The target is HsaB, the reductase subunit of a flavin-dependent monooxygenase from Actinomycetes.

Target sequence: MSNVSESLRSVPSDAGVDPRILREVAGTFATGITIITCAVDGVPHGCAANAVMSLSLQPPLMLISLAETSRTRVAIERSGSFAINILSDDERGRELCSTFSGRADDKFQRSPFRSGCLGSPVLEGSLGRFECSVEDSHVTGDHTIFIGRVHRAAHADGDPLVFFRGRSRSLAA

Starting minibinder sequence: PKKYNLSEDQVTAAFAVMDQFMADNPDLAEELEDAFSRSQEENPGSVQTRFDAAADALLEFFEEHGAEEYREKVKAIVQ

Modelled complex:
């Protein structure tokens, strides 16, 4: 009998599953890509995110999860509202994904938007959007969950930009 | 903007009236969206302040455009 299983066993403490393995396995669950936006005293903030899910239809709730280090997370705690801008698989959507995945200071100068019905930026060219107020939030692990009450939602024709195995890609034809 | 102390449900209901207006009056939809954008830019602050600004923008827009049926629906929601 080989001892391979003994060498592969996980640590039973707080260390748990290797973060690299966790990311790899989580990446097999394909998602869309979104830009989460908000505004604090008229100043827009936003970041790319894929930890987004539909939570409830009645009441209409969305869930997002943002890292503790995210400047957008801090901004949402102050604004009390946010928008979810779902990216399309076209030049605009790929550009938005690239722009909002970094820390550049000029993201909103390069990305046409208007203020939504609760002040959160609504990005032009989005495949879909949700405009939310924060109904609840939970700091858990190294992330904060925000529960958003949806006040407006809209969608357009097009294909989604997909996140799979840590990379953005097209939905296969 | 006037202080309404709106609940989440009241805000959602008011926006539903707005969405119905836009469906019934597509030629005014962009103008209404622009009115909200300006209202939010002019009224930064707490979530409650932005809710109040949104309600006022709806009521003012409906008054300006003679949309009395929709205006009365929003008034009933936000009182």
């Amino acid at each position: 009998m080989s001892n391979v299983s003994e060498s592969l066993r996980s640590v039973p403490s707080d260390a748990g599953v290797d973060p690299r393995i966790l990311r790899e396995v989580a990446g097999t669950f394909a998602t869309g890509i979104t830009i989460i936006t908000c505004a604090v005293d008229g100043v827009p903030h936003g970041c790319a995110a894929n930890a987004v899910m539909s939570l409830s239809l009645q009441p209409p709730l969305m869930l997002i999860s943002l890292a503790e280090t995210s400047r957008t997370r801090v901004a949402i705690e102050r604004s009390g509202s946010f928008a979810i801008n779902i990216l399309s698989d076209d030049e605009r959507g790929r550009e938005l994904c690239s722009t909002f995945s970094g820390r550049a200071d000029d993201k909103f100068q390069r990305s046409p938007f208007r203020s939504g019905c609760l002040g959160s930026p609504v990005l032009e060219g989005s495949l879909g959007r949700f405009e939310c107020s924060v109904e609840d939030s939970h700091v858990t692990g190294d992330h904060t969950i925000f529960i958003g009450r949806v006040h407006r939602a809209a969608h357009a024709d097009g294909d989604p930009l997909v996140f799979f195995r840590g990379r953005s890609r097209s939905l296969a034809a | 903007p006037k202080k309404y102390n709106l609940s989440e449900d009241q805000v959602t209901a008011a926006f539903a009236v707005m969405d119905q207006f836009m469906a019934d009056n597509p030629d005014l939809a962009e103008e209404l969206e622009d009115a909200f954008s300006r209202s939010q830019e002019e009224n930064p602050g707490s979530v409650q302040t932005r809710f109040d600004a949104a309600a006022d923008a709806l009521l003012e827009f409906f008054e300006e455009h003679g949309a009395e049926e929709y205006r009365e629906k929003v008034k009933a929601i936000v009182q």

All structures and outcomes here are computational predictions, and none has been tested by experiment.

The first mutant carries Phe51→Met, in the binder's third helix. The predicted binding call is a large gain. Phe51 rests against target Leu118 and Ser133, whereas methionine keeps only Leu118. A flexible hydrophobic chain may fit beside that leucine more easily than a rigid ring. Elsewhere, binder Phe36 settles against target Arg152, while binder Asp19 loses its salt bridge to that arginine. This mutant becomes the running best.

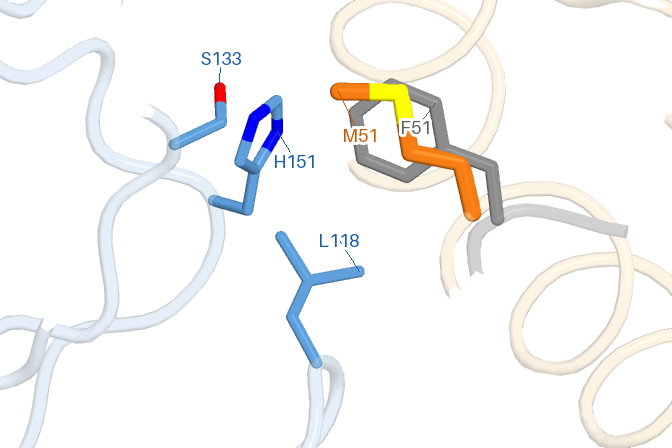
Phe51→Met near target Leu118, Ser133 and His151, with the old side chain gray, the new one orange and target residues blue. Dashes in these pictures mark polar contacts in a single prediction; only those that persist from model to model count as bonds in the text.

Relative to the running best, Val11→Thr in the first helix seems to disfavor complex formation in the model. Both side chains lie against target His151, and threonine keeps valine's branched shape while replacing a methyl with a hydroxyl. The binder regains the Asp19 salt bridge but loses the contact between its Phe36 and target Arg152. These mixed changes offer no clear explanation, and Val11 stays.

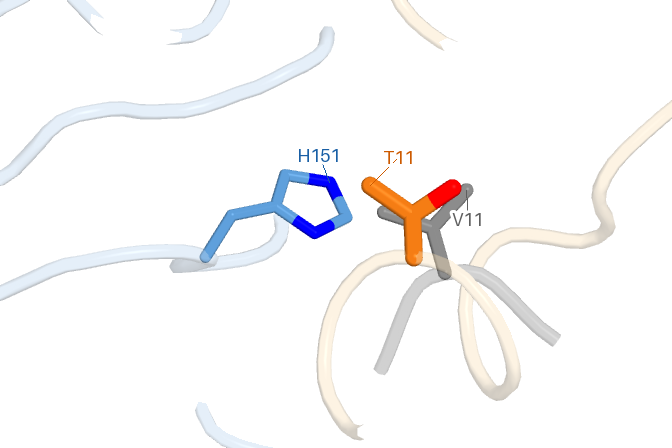
Val11→Thr beside target His151.

Gly45→Ala, in the loop between the binder's second and third helices, gives a computed outcome that is strongly negative for binding. Glycine only grazes target Asp41, and with alanine the model finds no reliable placement for the binder. Glycine can adopt backbone angles that other residues tolerate poorly, so the cost may lie in the shape of the loop. The swap is dropped.

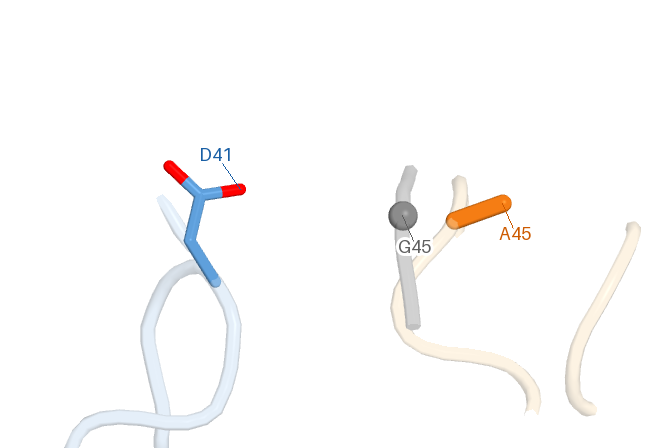
Gly45→Ala near target Asp41.

Next come Met18→Gln and Ala23→Glu together, both in the first helix. The predicted call is a loss. Met18 leans on target Arg152, and glutamine replaces that packing with a hydrogen bond. Binder position 23 makes no lasting contact as either alanine or glutamate. The loss cannot be assigned to either swap alone, and neither is kept.

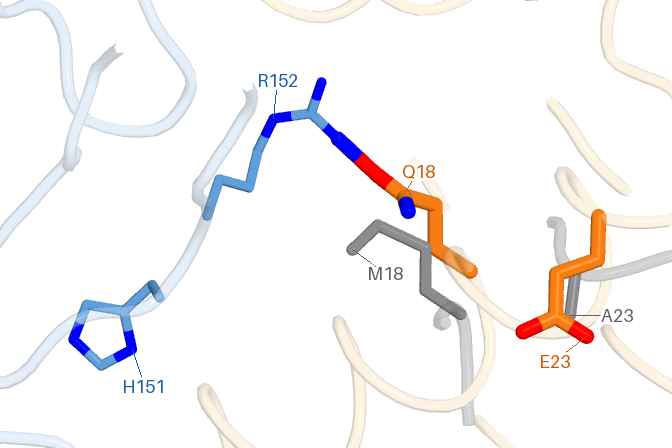
Met18→Gln and Ala23→Glu, with target His151 and Arg152.

Ser37→Gln, in the second helix, is predicted to strongly disfavor complex formation. The short serine hydrogen-bonds to the backbone of target Ser115, while the glutamine mutant cannot be placed with confidence. Glutamine can form hydrogen bonds too, but its longer chain probably does not fit where the helix runs so close to the target strand. The running best keeps Ser37.

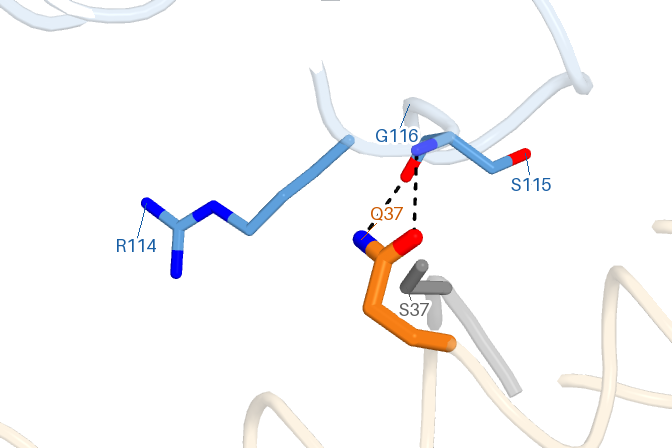
Ser37→Gln beside target Arg114, Ser115 and Gly116.

For the neighboring swap, Phe36→Tyr, the computed outcome is strongly negative for binding. Phe36 sits against target Cys117 and Arg152, and adding a hydroxyl to its ring leaves no dependable model of the complex. The site may lack room for a longer ring system, or a partner for its polar tip. Tyrosine is not carried forward.

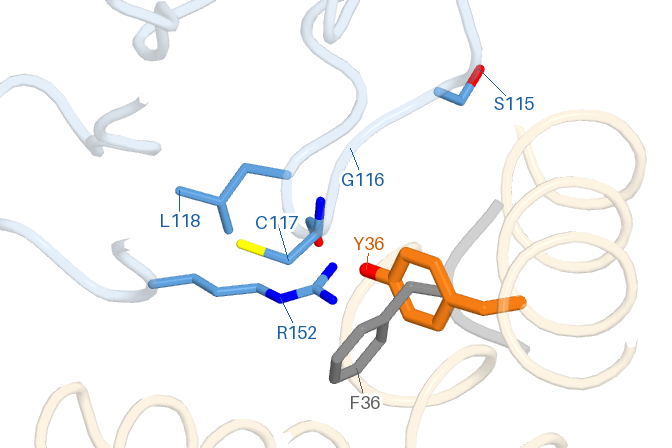
Phe36→Tyr with target Ser115, Gly116, Cys117, Leu118 and Arg152.

At the same position, the predicted binding call for Phe36→Met is a gain. Methionine gives up the ring's contacts with target Cys117 and Arg152 and makes no persistent ones of its own. Meanwhile, binder Asp19 recovers its salt bridge to target Arg152, binder Thr12 regains a hydrogen bond to target His151, and binder Glu33 no longer sits close to the like charge of target Glu131.

Taken with the tyrosine result, this suggests that a slimmer side chain lets the surrounding polar groups settle better. A residue can touch the target and still hold a design back. This mutant is now the running best.

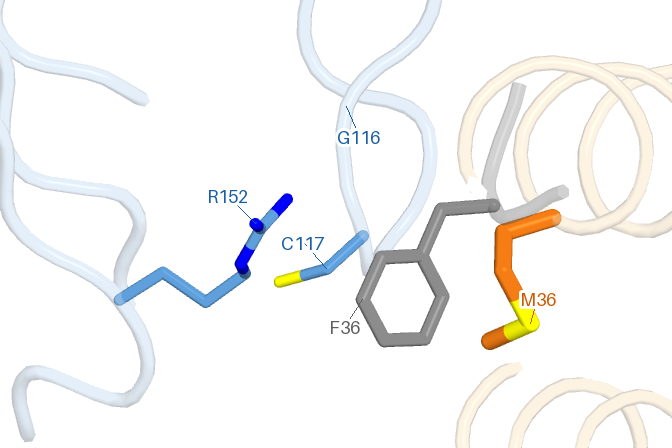
Phe36→Met near target Gly116, Cys117 and Arg152.

Relative to that running best, Val11→Thr combined with Met18→Gln seems to favor complex formation in the model. Threonine lies against target His151 as valine does, and glutamine only brushes target Arg152, where methionine packs. Binder Glu8 also stops packing against target His151, so the contacts do not account for the gain.

Both swaps appeared earlier in losing mutants, but with different partners and with Phe36 still in the binder. The effect of a swap can evidently depend on the rest of the sequence. Neither gets sole credit, and both join the running best.

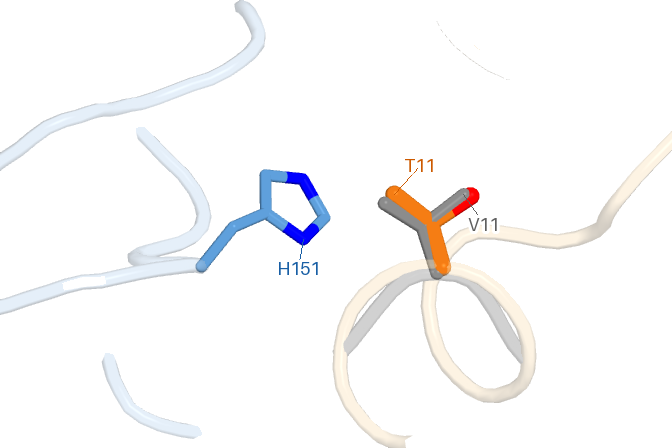
Val11→Thr beside target His151.

Gln40→Ser, in the second helix, is computed to be negative for binding. Glutamine lies along target Cys117, Leu118 and Gly119 and hydrogen-bonds to the backbone of Cys117 and Gly119. Serine still finds the target backbone, at Gly116 and Gly119, but loses the packing. Binder Ser37 and Pro44 also lose packing, against target Ser115 and Asp41 respectively. Glutamine's length appears to matter along with its polar end, and it stays.

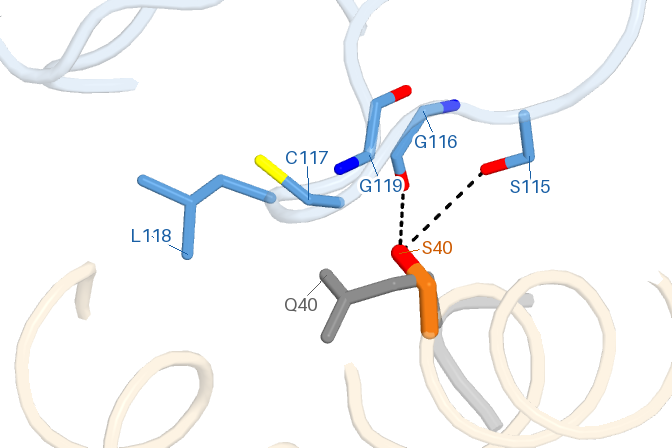
Gln40→Ser along target residues Ser115 to Gly119.

The following mutant pairs Ser37→Tyr with the loop swap Pro44→His. The predicted call is a large loss. Tyrosine lies against target Arg114 and Ser115 but gives up serine's hydrogen bond to the Ser115 backbone, and binder Glu41 stops packing on Ser115. Histidine touches target Asp41 as proline does. Crowding at position 37 would agree with the glutamine result, though losing proline's rigidity could also contribute. Both swaps are discarded.

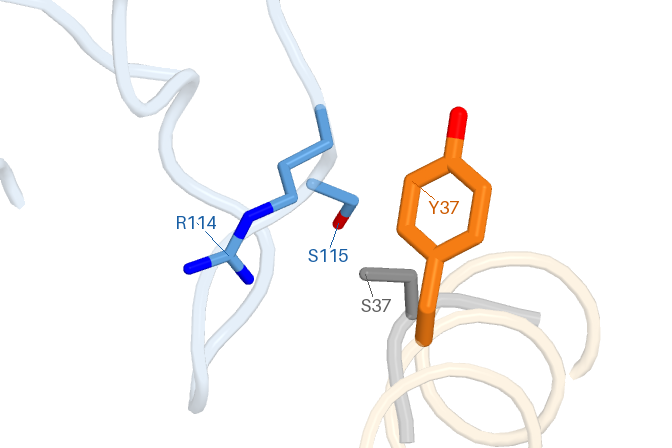
Ser37→Tyr beside target Arg114 and Ser115.

Glu8→Asp in the first helix, together with Asp34→Glu in the second, seems to leave predicted complex formation essentially unaffected. The shorter Asp8 keeps the hydrogen bond to target Ser133, trades the one to His151 for packing, and sits near the like charge of target Glu135. Glu34 loses the salt bridge that aspartate makes with target Arg114. These particular bonds may be dispensable, although the swaps could be offsetting each other. The running best is unchanged.

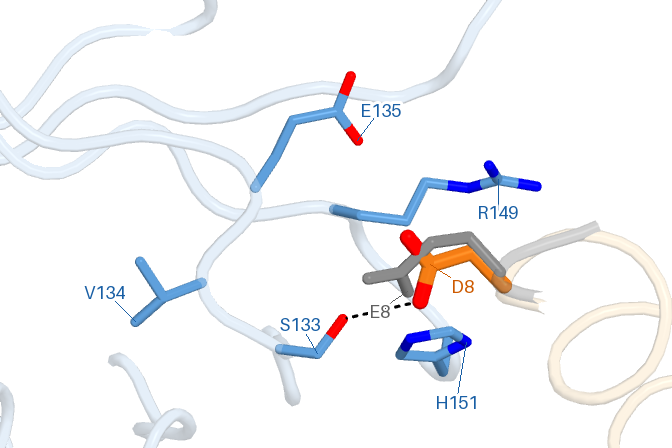
Glu8→Asp with target Ser133, Val134, Glu135, Arg149 and His151.

For Arg50→Lys, in the third helix, the computed outcome is negative for binding. Arginine hydrogen-bonds to target Ser81 and to the backbone of Ser79 and Leu118. Lysine merely rests against Leu118, and binder Val47 loses touch with target Gly80. Since the charge is conserved, the likely difference is arginine's broad guanidinium group, which can reach several acceptors at once. Arg50 is retained.

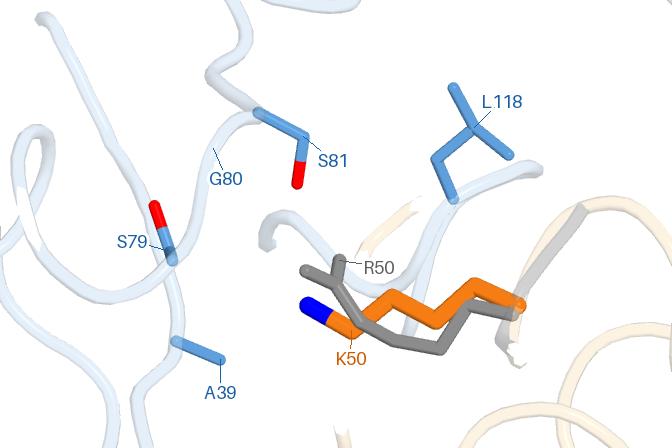
Arg50→Lys with target Ala39, Ser79, Gly80, Ser81 and Leu118.

The predicted binding call for Phe15→Asp, in the first helix, is a large loss. The phenylalanine ring nestles among target Cys117, Leu118, His151 and Arg152, and without it no trustworthy complex emerges. An acid might look attractive beside an arginine, but aspartate would leave much of this surface uncovered and pay to shed its bound water. Phe15 stays.

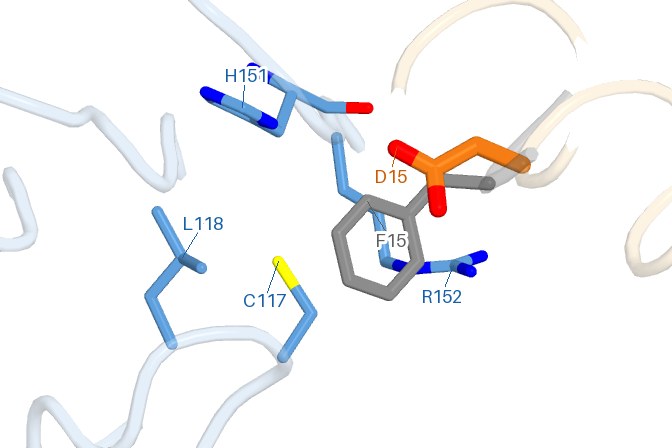
Phe15→Asp among target Cys117, Leu118, His151 and Arg152.

Arg50→Asn with Met51→Gly is predicted to strongly disfavor complex formation. The running best uses these neighbors for hydrogen bonds to target Ser79, Ser81 and Leu118 and for packing on Leu118, and the mutant's position on the target is uncertain. Asparagine is probably too short to stand in for arginine, while glycine removes the hydrophobic chain and may loosen the helix. Their effects cannot be separated, and neither is kept.

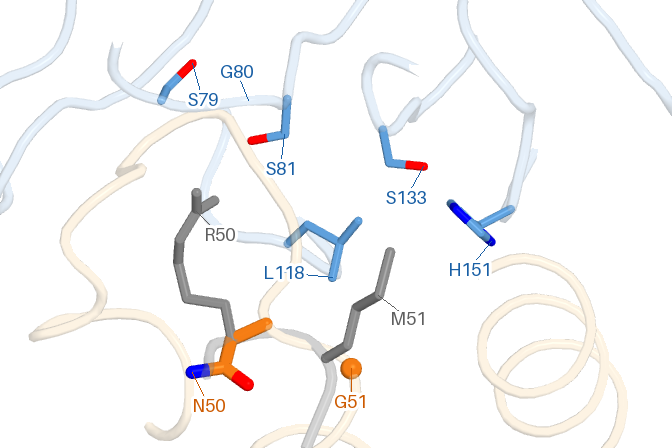
Arg50→Asn and Met51→Gly, laid onto the earlier design's pose, with target Ser79, Gly80, Ser81, Leu118, Ser133 and His151.

Thr11→Asn gives a computed outcome that is strongly negative for binding. Asparagine keeps the packing on target His151 and adds a hydrogen bond to it, but binder Glu8 and Thr12 lose their own hydrogen bonds to that histidine. A new salt bridge from binder Glu33 to target Arg129 does not make up the difference. Asparagine may disturb an arrangement that the compact, branched valine and threonine can accommodate. The running best keeps Thr11.

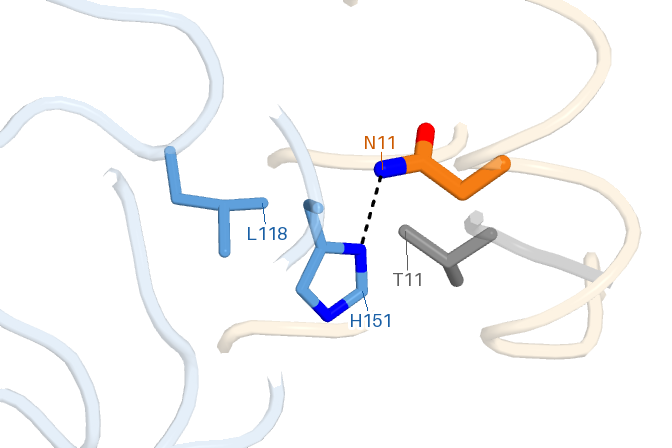
Thr11→Asn with target Leu118 and His151.

For Val47→Lys, in the third helix, the predicted call is a large loss. Valine sits against target Gly80. Lysine preserves that contact and also reaches the backbone of target Val134 with a hydrogen bond, so the contacts alone do not explain the result. One possibility is that a long, charged chain is costly to confine in a spot suited to a small hydrophobic one. The swap is dropped.

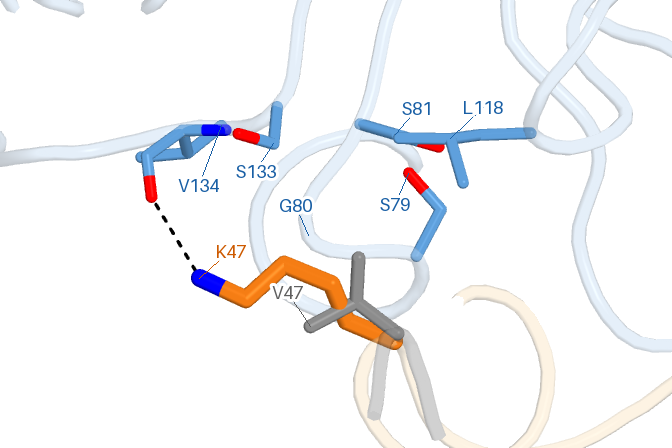
Val47→Lys with target Ser79, Gly80, Ser81, Leu118, Ser133 and Val134.

Relative to the running best, Gln18→His seems to disfavor complex formation in the model. Histidine presses against target Arg152, which glutamine only skims, while binder Phe15 loses its contact with target Leu118. The added ring may shift the first helix at the expense of more useful packing. Gln18 stays.

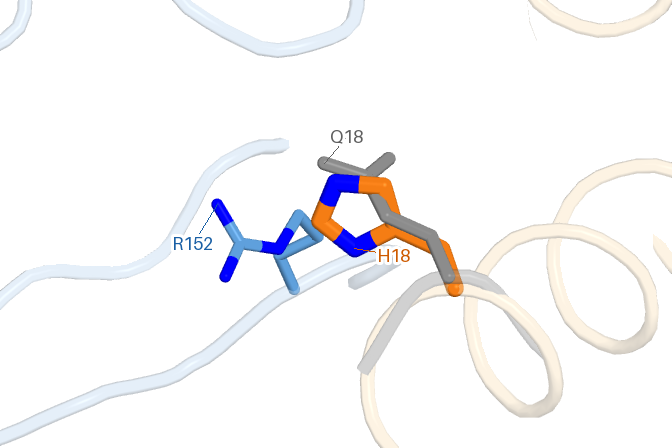
Gln18→His beside target Arg152.

Asp19→Thr, also in the first helix, is computed to be negative for binding. Aspartate forms a salt bridge with target Arg152, whereas the neutral threonine hardly reaches it. Losing that charge pairing is the simplest explanation, and the running best keeps Asp19.

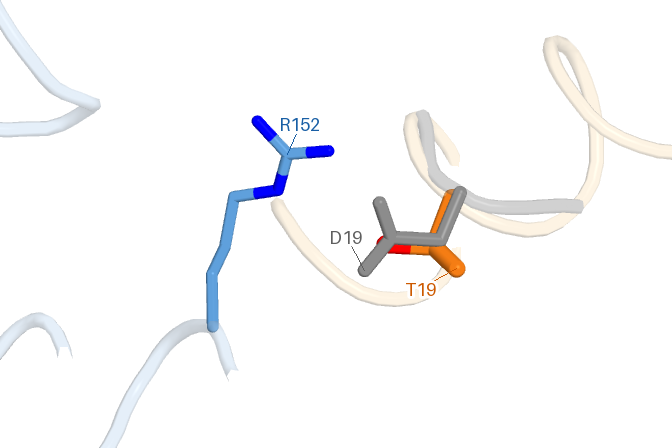
Asp19→Thr beside target Arg152.

The best design overall carries Val11→Thr, Met18→Gln, Phe36→Met and Phe51→Met. It is predicted to bind far better than the starting design, with a confidently modelled interface.

Final sequence: PKKYNLSEDQTTAAFAVQDQFMADNPDLAEELEDAMSRSQEENPGSVQTRMDAAADALLEFFEEHGAEEYREKVKAIVQ

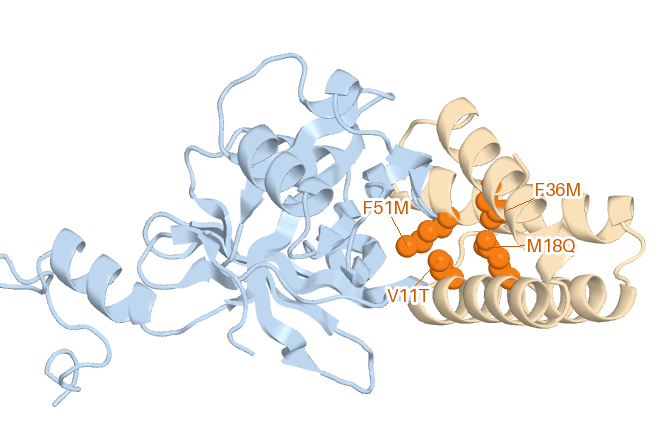
The whole final complex, with the target pale blue, the binder pale orange and the side chains that differ from the start as orange spheres.

For this target, the predictions favor a binder that covers the patch around Cys117, Leu118, His151 and Arg152 with a hydrophobic ring, as Phe15 does, and surrounds it with well-fitted polar groups. In the binder's first helix, Glu8 and Thr12 hydrogen-bond to target His151, and the acids Asp9 and Asp19 pair with target Arg149 and Arg152. Threonine at binder position 11 and glutamine at 18 are favored as a pair, in the presence of Met36.

In the second helix, the predictions favor a small serine at 37 and a longer glutamine at 40, both bonding to the target backbone between Ser115 and Gly119, with Glu33 also meeting target Arg152. The binder's loop does better with glycine than alanine at 45. In the third helix, they favor a compact valine at 47 against target Gly80 and arginine at 50 for its hydrogen bonds. Flexible methionine is preferred to phenylalanine at both 36 and 51.

The changes to avoid, by these predictions, are charge at binder positions 15 and 47, bulk at 36 and 37, asparagine at 11, histidine at 18, shortening at 40 or 50, and loss of the acid at 19. An extra contact with the target is no guarantee of better predicted binding, especially when it displaces those its neighbors already make.